A phenylalanine on a loop of the target sits where both helices of a small binder meet its surface. The target is a HotDog ACOT-type domain-containing protein, and the design is a 69-residue minibinder. Every structure and outcome here is a computed view of the interface, with no lab measurement behind it.

The target sequence is: MNHYKLVLPEYLNPGGSLFGGYLLKWIDEVAFITANLEFPGNRLVTIALDDVLFKYRITNGEILRFQVNQTRLGTTSVAYNVQVFAEGENKDRMVFETQITFVNTCSEGQKAPLIHEGNKTAC

The starting binder is: GKQEEKEFKRLAKIQEAAAKKAKKQFAKKYPGFDNPDDEDEGVNYDFGREDFAEFIEMFMRNVAKMMAQ

Backbone model:
Amino acid sequence: MNHYKLVLPEYLNPGGSLFGGYLLKWIDEVAFITANLEFPGNRLVTIALDDVLFKYRITNGEILRFQVNQTRLGTTSVAYNVQVFAEGENKDRMVFETQITFVNTCSEGQKAPLIHEGNKTAC
Amino acid sequence: GKQEEKEFKRLAKIQEAAAKKAKKQFAKKYPGFDNPDDEDEGVNYDFGREDFAEFIEMFMRNVAKMMAQ
Repeated sequence: MNHYKLVLPEYLNPGGSLFGGYLLKWIDEVAFITANLEFPGNRLVTIALDDVLFKYRITNGEILRFQVNQTRLGTTSVAYNVQVFAEGENKDRMVFETQITFVNTCSEGQKAPLIHEGNKTAC
Repeated sequence: GKQEEKEFKRLAKIQEAAAKKAKKQFAKKYPGFDNPDDEDEGVNYDFGREDFAEFIEMFMRNVAKMMAQ
């Protein structure tokens, strides 16, 4: 699943690069949206984020494409790879990549089996 | 240019360290964080989607502190 963001001046640090905090926020948001569309009726909580490496500078006016793919499905958890591409004039270049994991929880905060289509009860 | 790229690389290292620290801080407050083992049944995930905003705040605060050094 693909999501898009336009990099605006308000997201930049004084050096003209995208603040890492905005990038991480957007990654969690797009992965959460993907997870909720794939597993409706669950209460998903972010429980893991893989290593954060800022290898490539992201600047004003770039269009970011977030490609979200499921990488692991457990009984109570689901993990996604999030690849971030800067949409360029000549090339679609990857500027960031990480893995993020969600767990389904009940109202009391315990792990609960993921509700798949046809399953109605958690906890 | 070269000057912006050099400063970006310096900031990138700061942000990477800040993120590692934030993960440890968040996991200390919420012990279920950063433990993806499905077989760990005793852990209480008494934090929600809004609590990930707290992780971002920890990260950003750590960046600011490290940049001031």

That phenylalanine is the target's F54. The binder's first helix runs along it, the second covers the target's G20, G21, L24 and D28, and the connecting loop crosses the strands around the target's I47. Each mutant is compared with the parent sequence, meaning the best design so far.

In silico, A12→D with E16→Q should lower affinity for the target. Both mutations sit in the first helix. D12 packs on the target's F54 as the alanine does, and adds a hydrogen bond to its backbone. Q16 stays against the target's L53 but loses the glutamate's bond to that same F54 backbone. This pair alone cannot show which mutation is responsible.

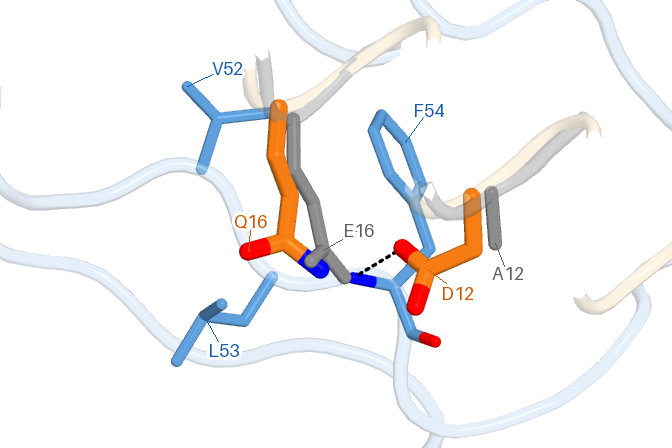
E16→Q and A12→D beside the target's V52, L53 and F54, with old side chains in gray, new ones in orange and target residues in blue. Only one of the repeated predictions is pictured each time, with dashes for its possible hydrogen bonds; the description keeps to bonds found in a majority of the models.

For A12→D alone, the prediction is weaker binding than the parent sequence. The aspartate again bonds to the backbone of the target's F54, and the binder's E16 loses its bond even though it is unchanged. The two carboxylates may compete for one stretch of backbone, and a charge is probably a poorer neighbor for the ring than a methyl group.

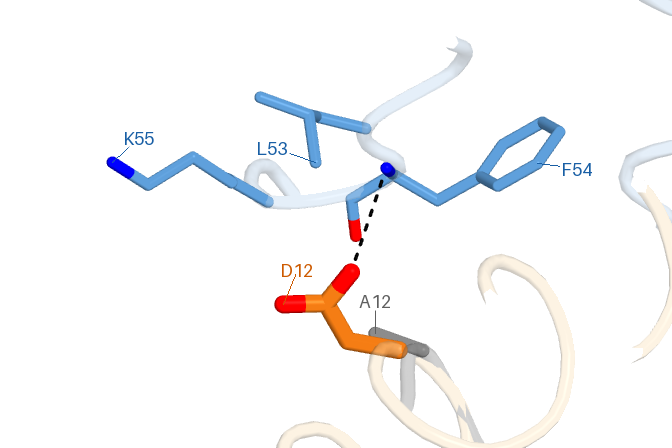
A12→D next to the target's L53, F54 and K55.

The N44→P mutant looks like a worse binder in the prediction. In the binder's loop, N44 only grazes the target's G109 and Q110, and proline grazes just G109. A few contacts appear elsewhere, but the neighboring Y45 loses its packing on the target's I47 and K111. Proline restricts the backbone, which may pull that tyrosine out of position.

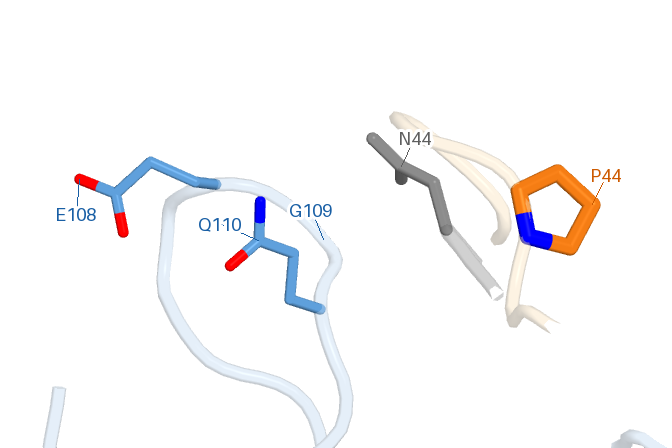
N44→P near the target's E108, G109 and Q110.

The binder with F59→S is expected to hold the target less tightly. From the second helix, F59 lies across the target's G20, G21, L24 and F54. Glycines have no side chain, so they leave room for a ring to settle close to the backbone. Serine makes no lasting contact, and probably leaves this patch uncovered.

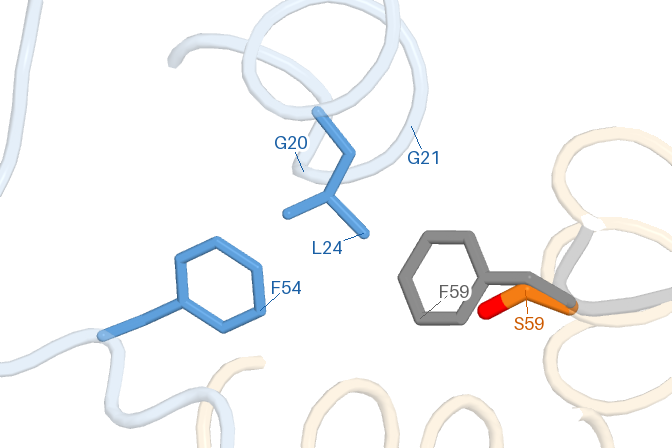
F59→S with the target's G20, G21, L24 and F54.

In silico, F8→H should leave affinity about where it is. Early in the first helix, F8 packs along the target's F54, K55, Y56 and R57. Histidine keeps the packing on Y56 and R57 and hydrogen-bonds to the backbone of F54 and R57. The polar ring seems to recover in bonds what it gives up in packing.

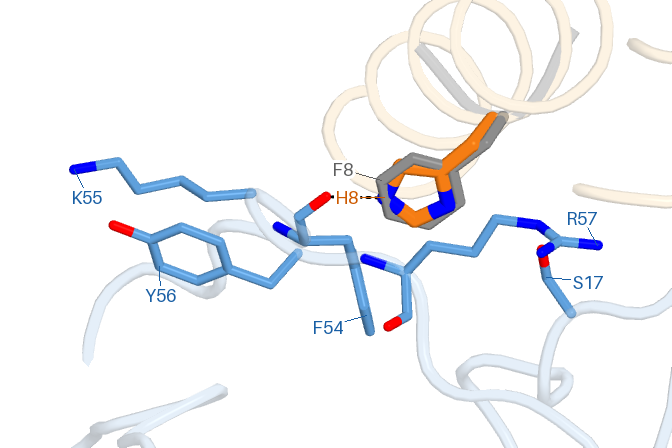
F8→H among the target's S17, F54, K55, Y56 and R57.

The computed verdict on E39→Q is essentially unchanged binding. The loop glutamate hardly reaches the target's K111, while the glutamine bonds to it through its own backbone. Such a bond needs no particular side chain, and the negative charge appears to matter little at this stage.

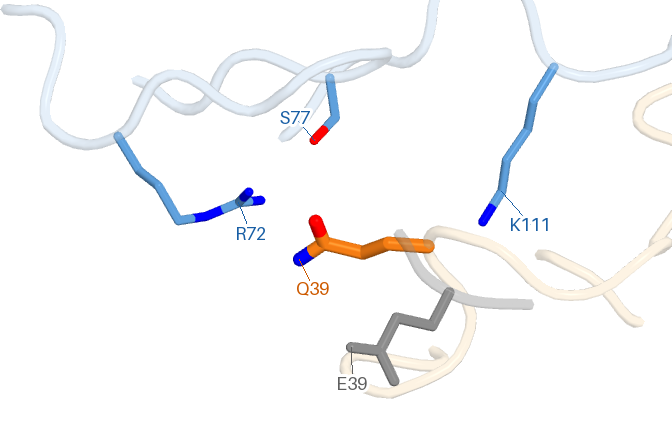
E39→Q near the target's R72, S77 and K111, with the old binder laid onto the new pose.

The mutant carrying A12→G and F52→I looks like a far worse binder in the model. Glycine all but loses contact with the target's F54. In the second helix, isoleucine still packs on the target's D28 and T46, as the phenylalanine does. Elsewhere, the binder's E16 loses its hydrogen bond, and its A19 and F55 come away from the target's V52 and L49. Glycine can loosen a helix and isoleucine covers less surface than a ring, so either or both could be responsible.

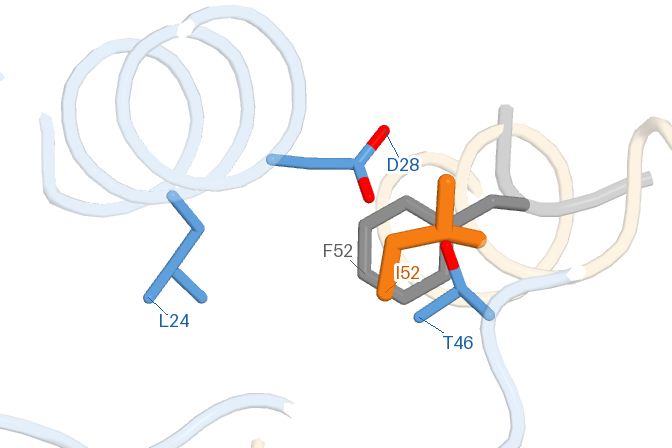
F52→I beside the target's L24, D28 and T46.

With D38→E, the binder is predicted to bind about as well as the parent sequence. The loop aspartate hydrogen-bonds to the target's T76 and S77 and to the backbone of T75, whereas the longer glutamate finds no stable partner. Losing these bonds at no clear cost suggests that they add little, perhaps because water serves those groups equally well.

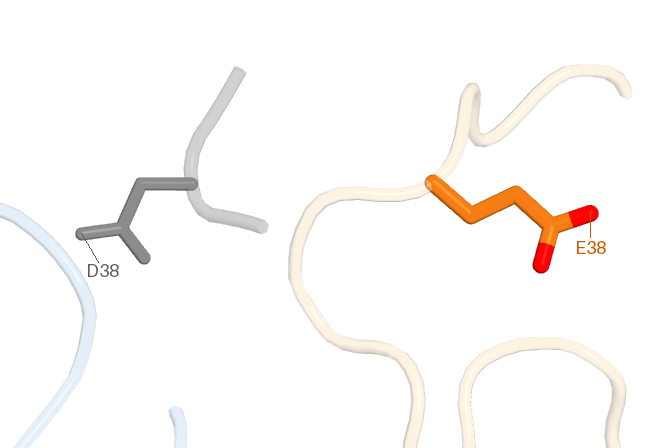
D38→E, with the old binder laid onto the new pose and no target residue close enough to be drawn.

In silico, E39→K with F59→W should reduce affinity. The lysine makes no steady contact. The tryptophan covers the same target residues as F59, namely G20, G21, L24 and F54, but the binder's F55 loses its packing on the target's L49. The larger ring may crowd the helix, or the new positive charge may sit badly near the target's K111. The pair does not separate these possibilities.

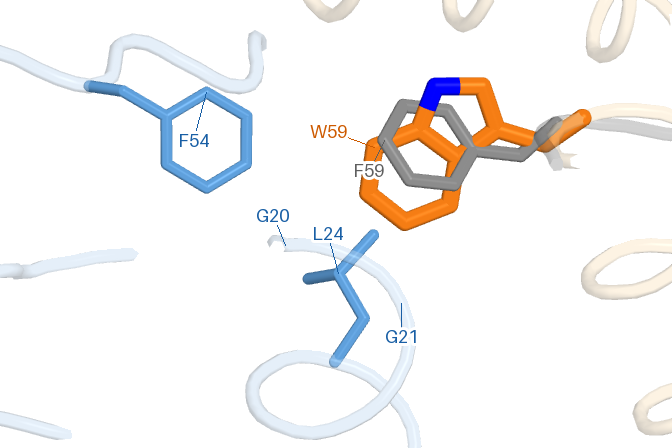
F59→W against the target's G20, G21, L24 and F54.

For D38→P, the prediction is stronger binding. Proline gives up the aspartate's hydrogen bonds, packs on the target's S77 and T101, and bonds through its backbone to the target's K111. The binder's E39 also comes to rest on the target's G74. Since glutamate sheds the same bonds without a gain, the benefit probably comes from proline's compact nonpolar ring or its stiffening of the loop. D38→P joins the parent sequence.

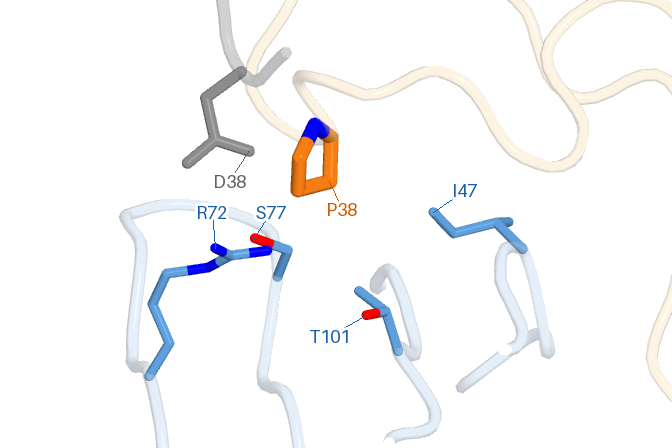
D38→P near the target's I47, R72, S77 and T101, with the old binder laid onto the new pose.

The M60→N mutant looks like a better binder in the prediction. In the second helix, methionine packs on the target's F19 and G21, while asparagine only brushes G21. The binder's E39 gains packing on the target's T76, but its A19 and K23 lose contacts, so the contacts offer no clear explanation. M60→N is carried forward alongside D38→P.

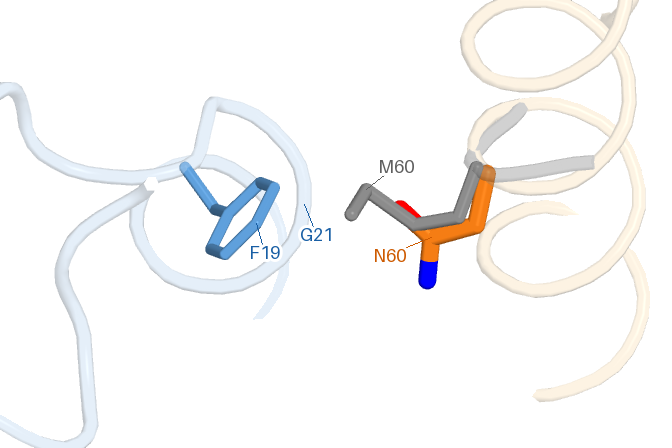
M60→N beside the target's F19 and G21.

The binder with D46→V is expected to match the parent sequence. Neither side chain at this loop position makes lasting contact with the target, which is probably why trading a charge for a hydrophobic group matters so little.

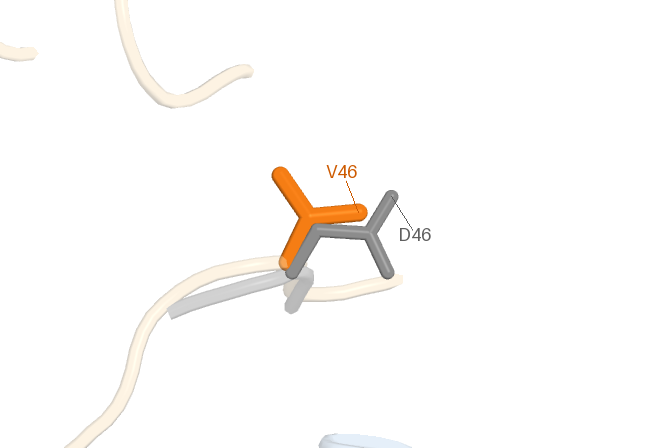
D46→V, with no target residue close enough to be drawn.

In silico, F8→W should not appreciably alter affinity. In the current parent sequence, F8 packs on the target's S17 and on F54 through R57. Tryptophan keeps all of this and adds a hydrogen bond to the backbone of the target's K55. Together with the histidine result, that suggests a site that accepts rings of different sizes without favoring one.

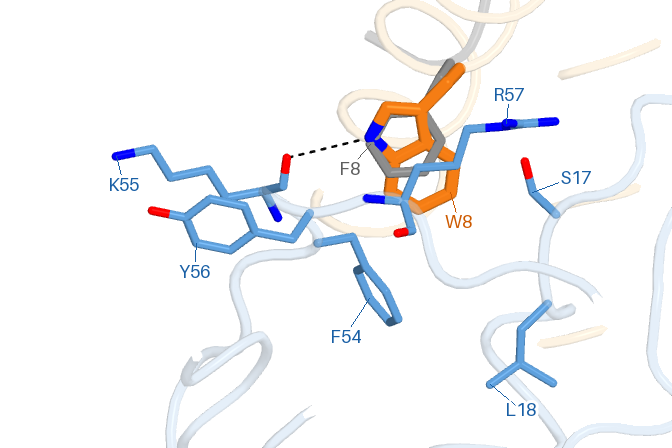
F8→W among the target's S17, L18, F54, K55, Y56 and R57.

The computed verdict on A19→V is no real change in binding. In the first helix, alanine scarcely reaches the target's V52, while valine packs on both V52 and F54. However, the binder's F59 loses its own contact with F54, and its R49 loses a bond to the target's T46. The gains and losses may simply cancel.

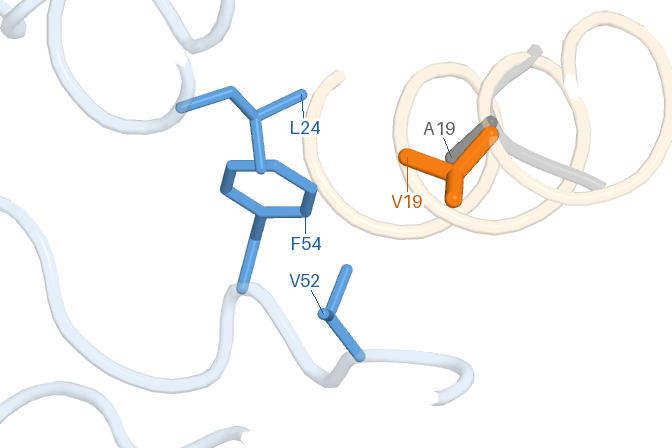
A19→V near the target's L24, V52 and F54.

The E50→A mutant looks neither better nor worse in the model. This second-helix glutamate has no steady partner, and alanine merely skims the target's V45. Contacts shift in both directions elsewhere, and the position itself seems peripheral to the interface.

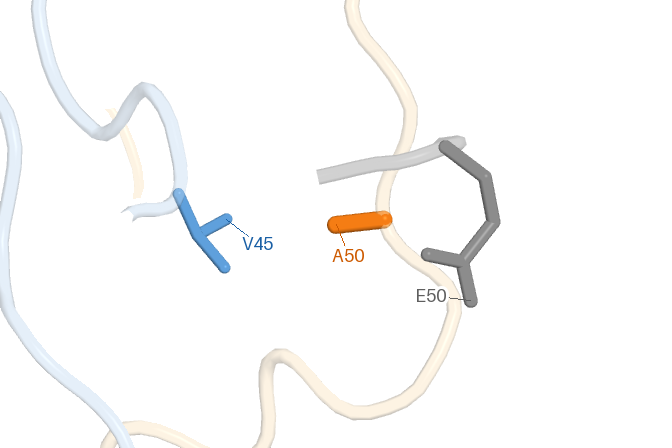
E50→A near the target's V45, with the old binder laid onto the new pose.

A binder combining F8→W and A19→V is predicted to bind about as tightly as the parent sequence. Tryptophan keeps most of the phenylalanine's packing, though not on the target's K55. Valine again reaches the target's V52 and F54, and the binder's F59 again loses F54. These individually neutral mutations show no sign of helping each other.

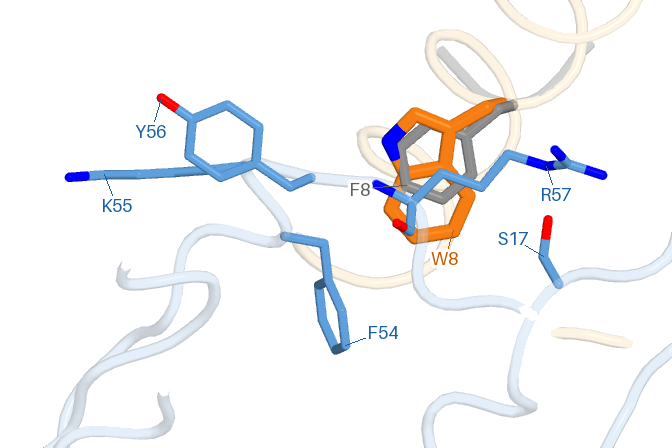
F8→W in the double mutant, with the target's S17, F54, K55, Y56 and R57.

In silico, E16→V with F47→P should raise affinity. By now the binder's E16 only packs on the target's L53, and valine keeps that contact with a nonpolar side chain suited to leucine. In the loop, F47 packs on the target's V45 and I47, whereas proline just skims R43 and V45. Other loop residues move in: P38 meets the target's I47, E41 meets T76, and the backbone of V43 bonds to K111. A better-seated loop is a plausible cause, but neither mutation is tested alone. Both are kept.

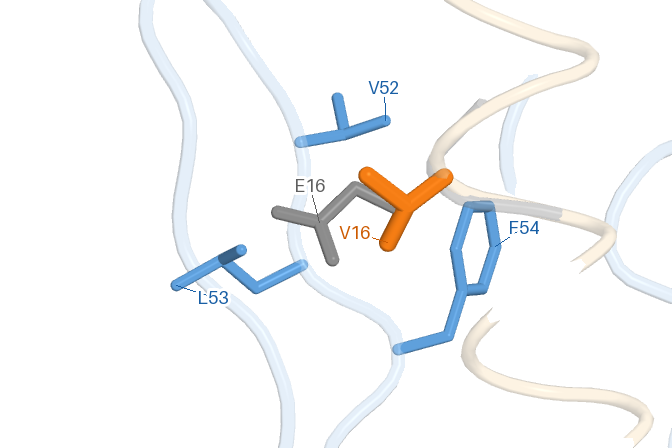
E16→V beside the target's V52, L53 and F54.

This gives the best design of the run, which carries E16→V, D38→P, F47→P and M60→N. It is predicted to bind far better than the starting binder, and its modelled interface is confident.

The final sequence is: GKQEEKEFKRLAKIQVAAAKKAKKQFAKKYPGFDNPDPEDEGVNYDPGREDFAEFIEMFNRNVAKMMAQ

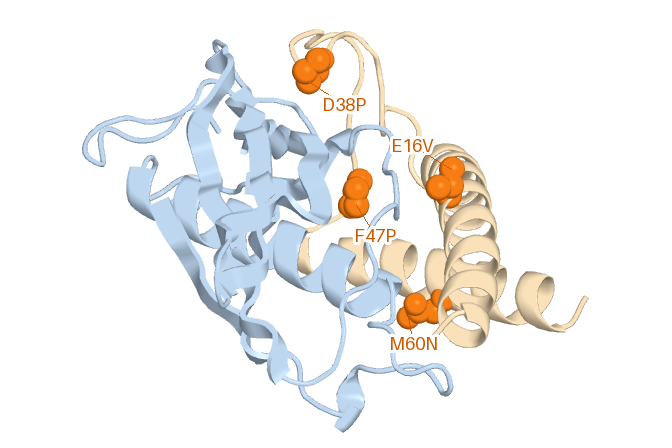
The whole final complex, with the target in pale blue, the binder in pale orange and the side chains that differ from the start as orange spheres.

The predictions favor a binder that surrounds the target's F54 with mostly nonpolar side chains. That means alanine at binder position 12 and phenylalanine at 59, where the ring also covers the target's G20, G21 and L24. Position 8 accepts any of the aromatic rings tried. Valine at 16 sits against the target's L53, though its benefit is seen only alongside proline at 47. Asparagine is favored over methionine at 60, for reasons the contacts leave open.

In the loop, the predictions favor proline at 38, against the target's I47, S77 and T101, with Y45 lying on the target's strands and backbone bonds reaching its I47, G109 and K111. In the second helix, F52 packs on the target's D28 and T46, and R49 forms a salt bridge with D28, although R49 is never mutated to test its worth.

The changes to avoid are aspartate at 12, serine at 59 and proline at 44, along with the pairs E39→K with F59→W and, above all, A12→G with F52→I. An extra hydrogen bond or a bulkier side chain does not by itself promise better predicted binding here, because the neighboring residues can lose as much as the new one gains.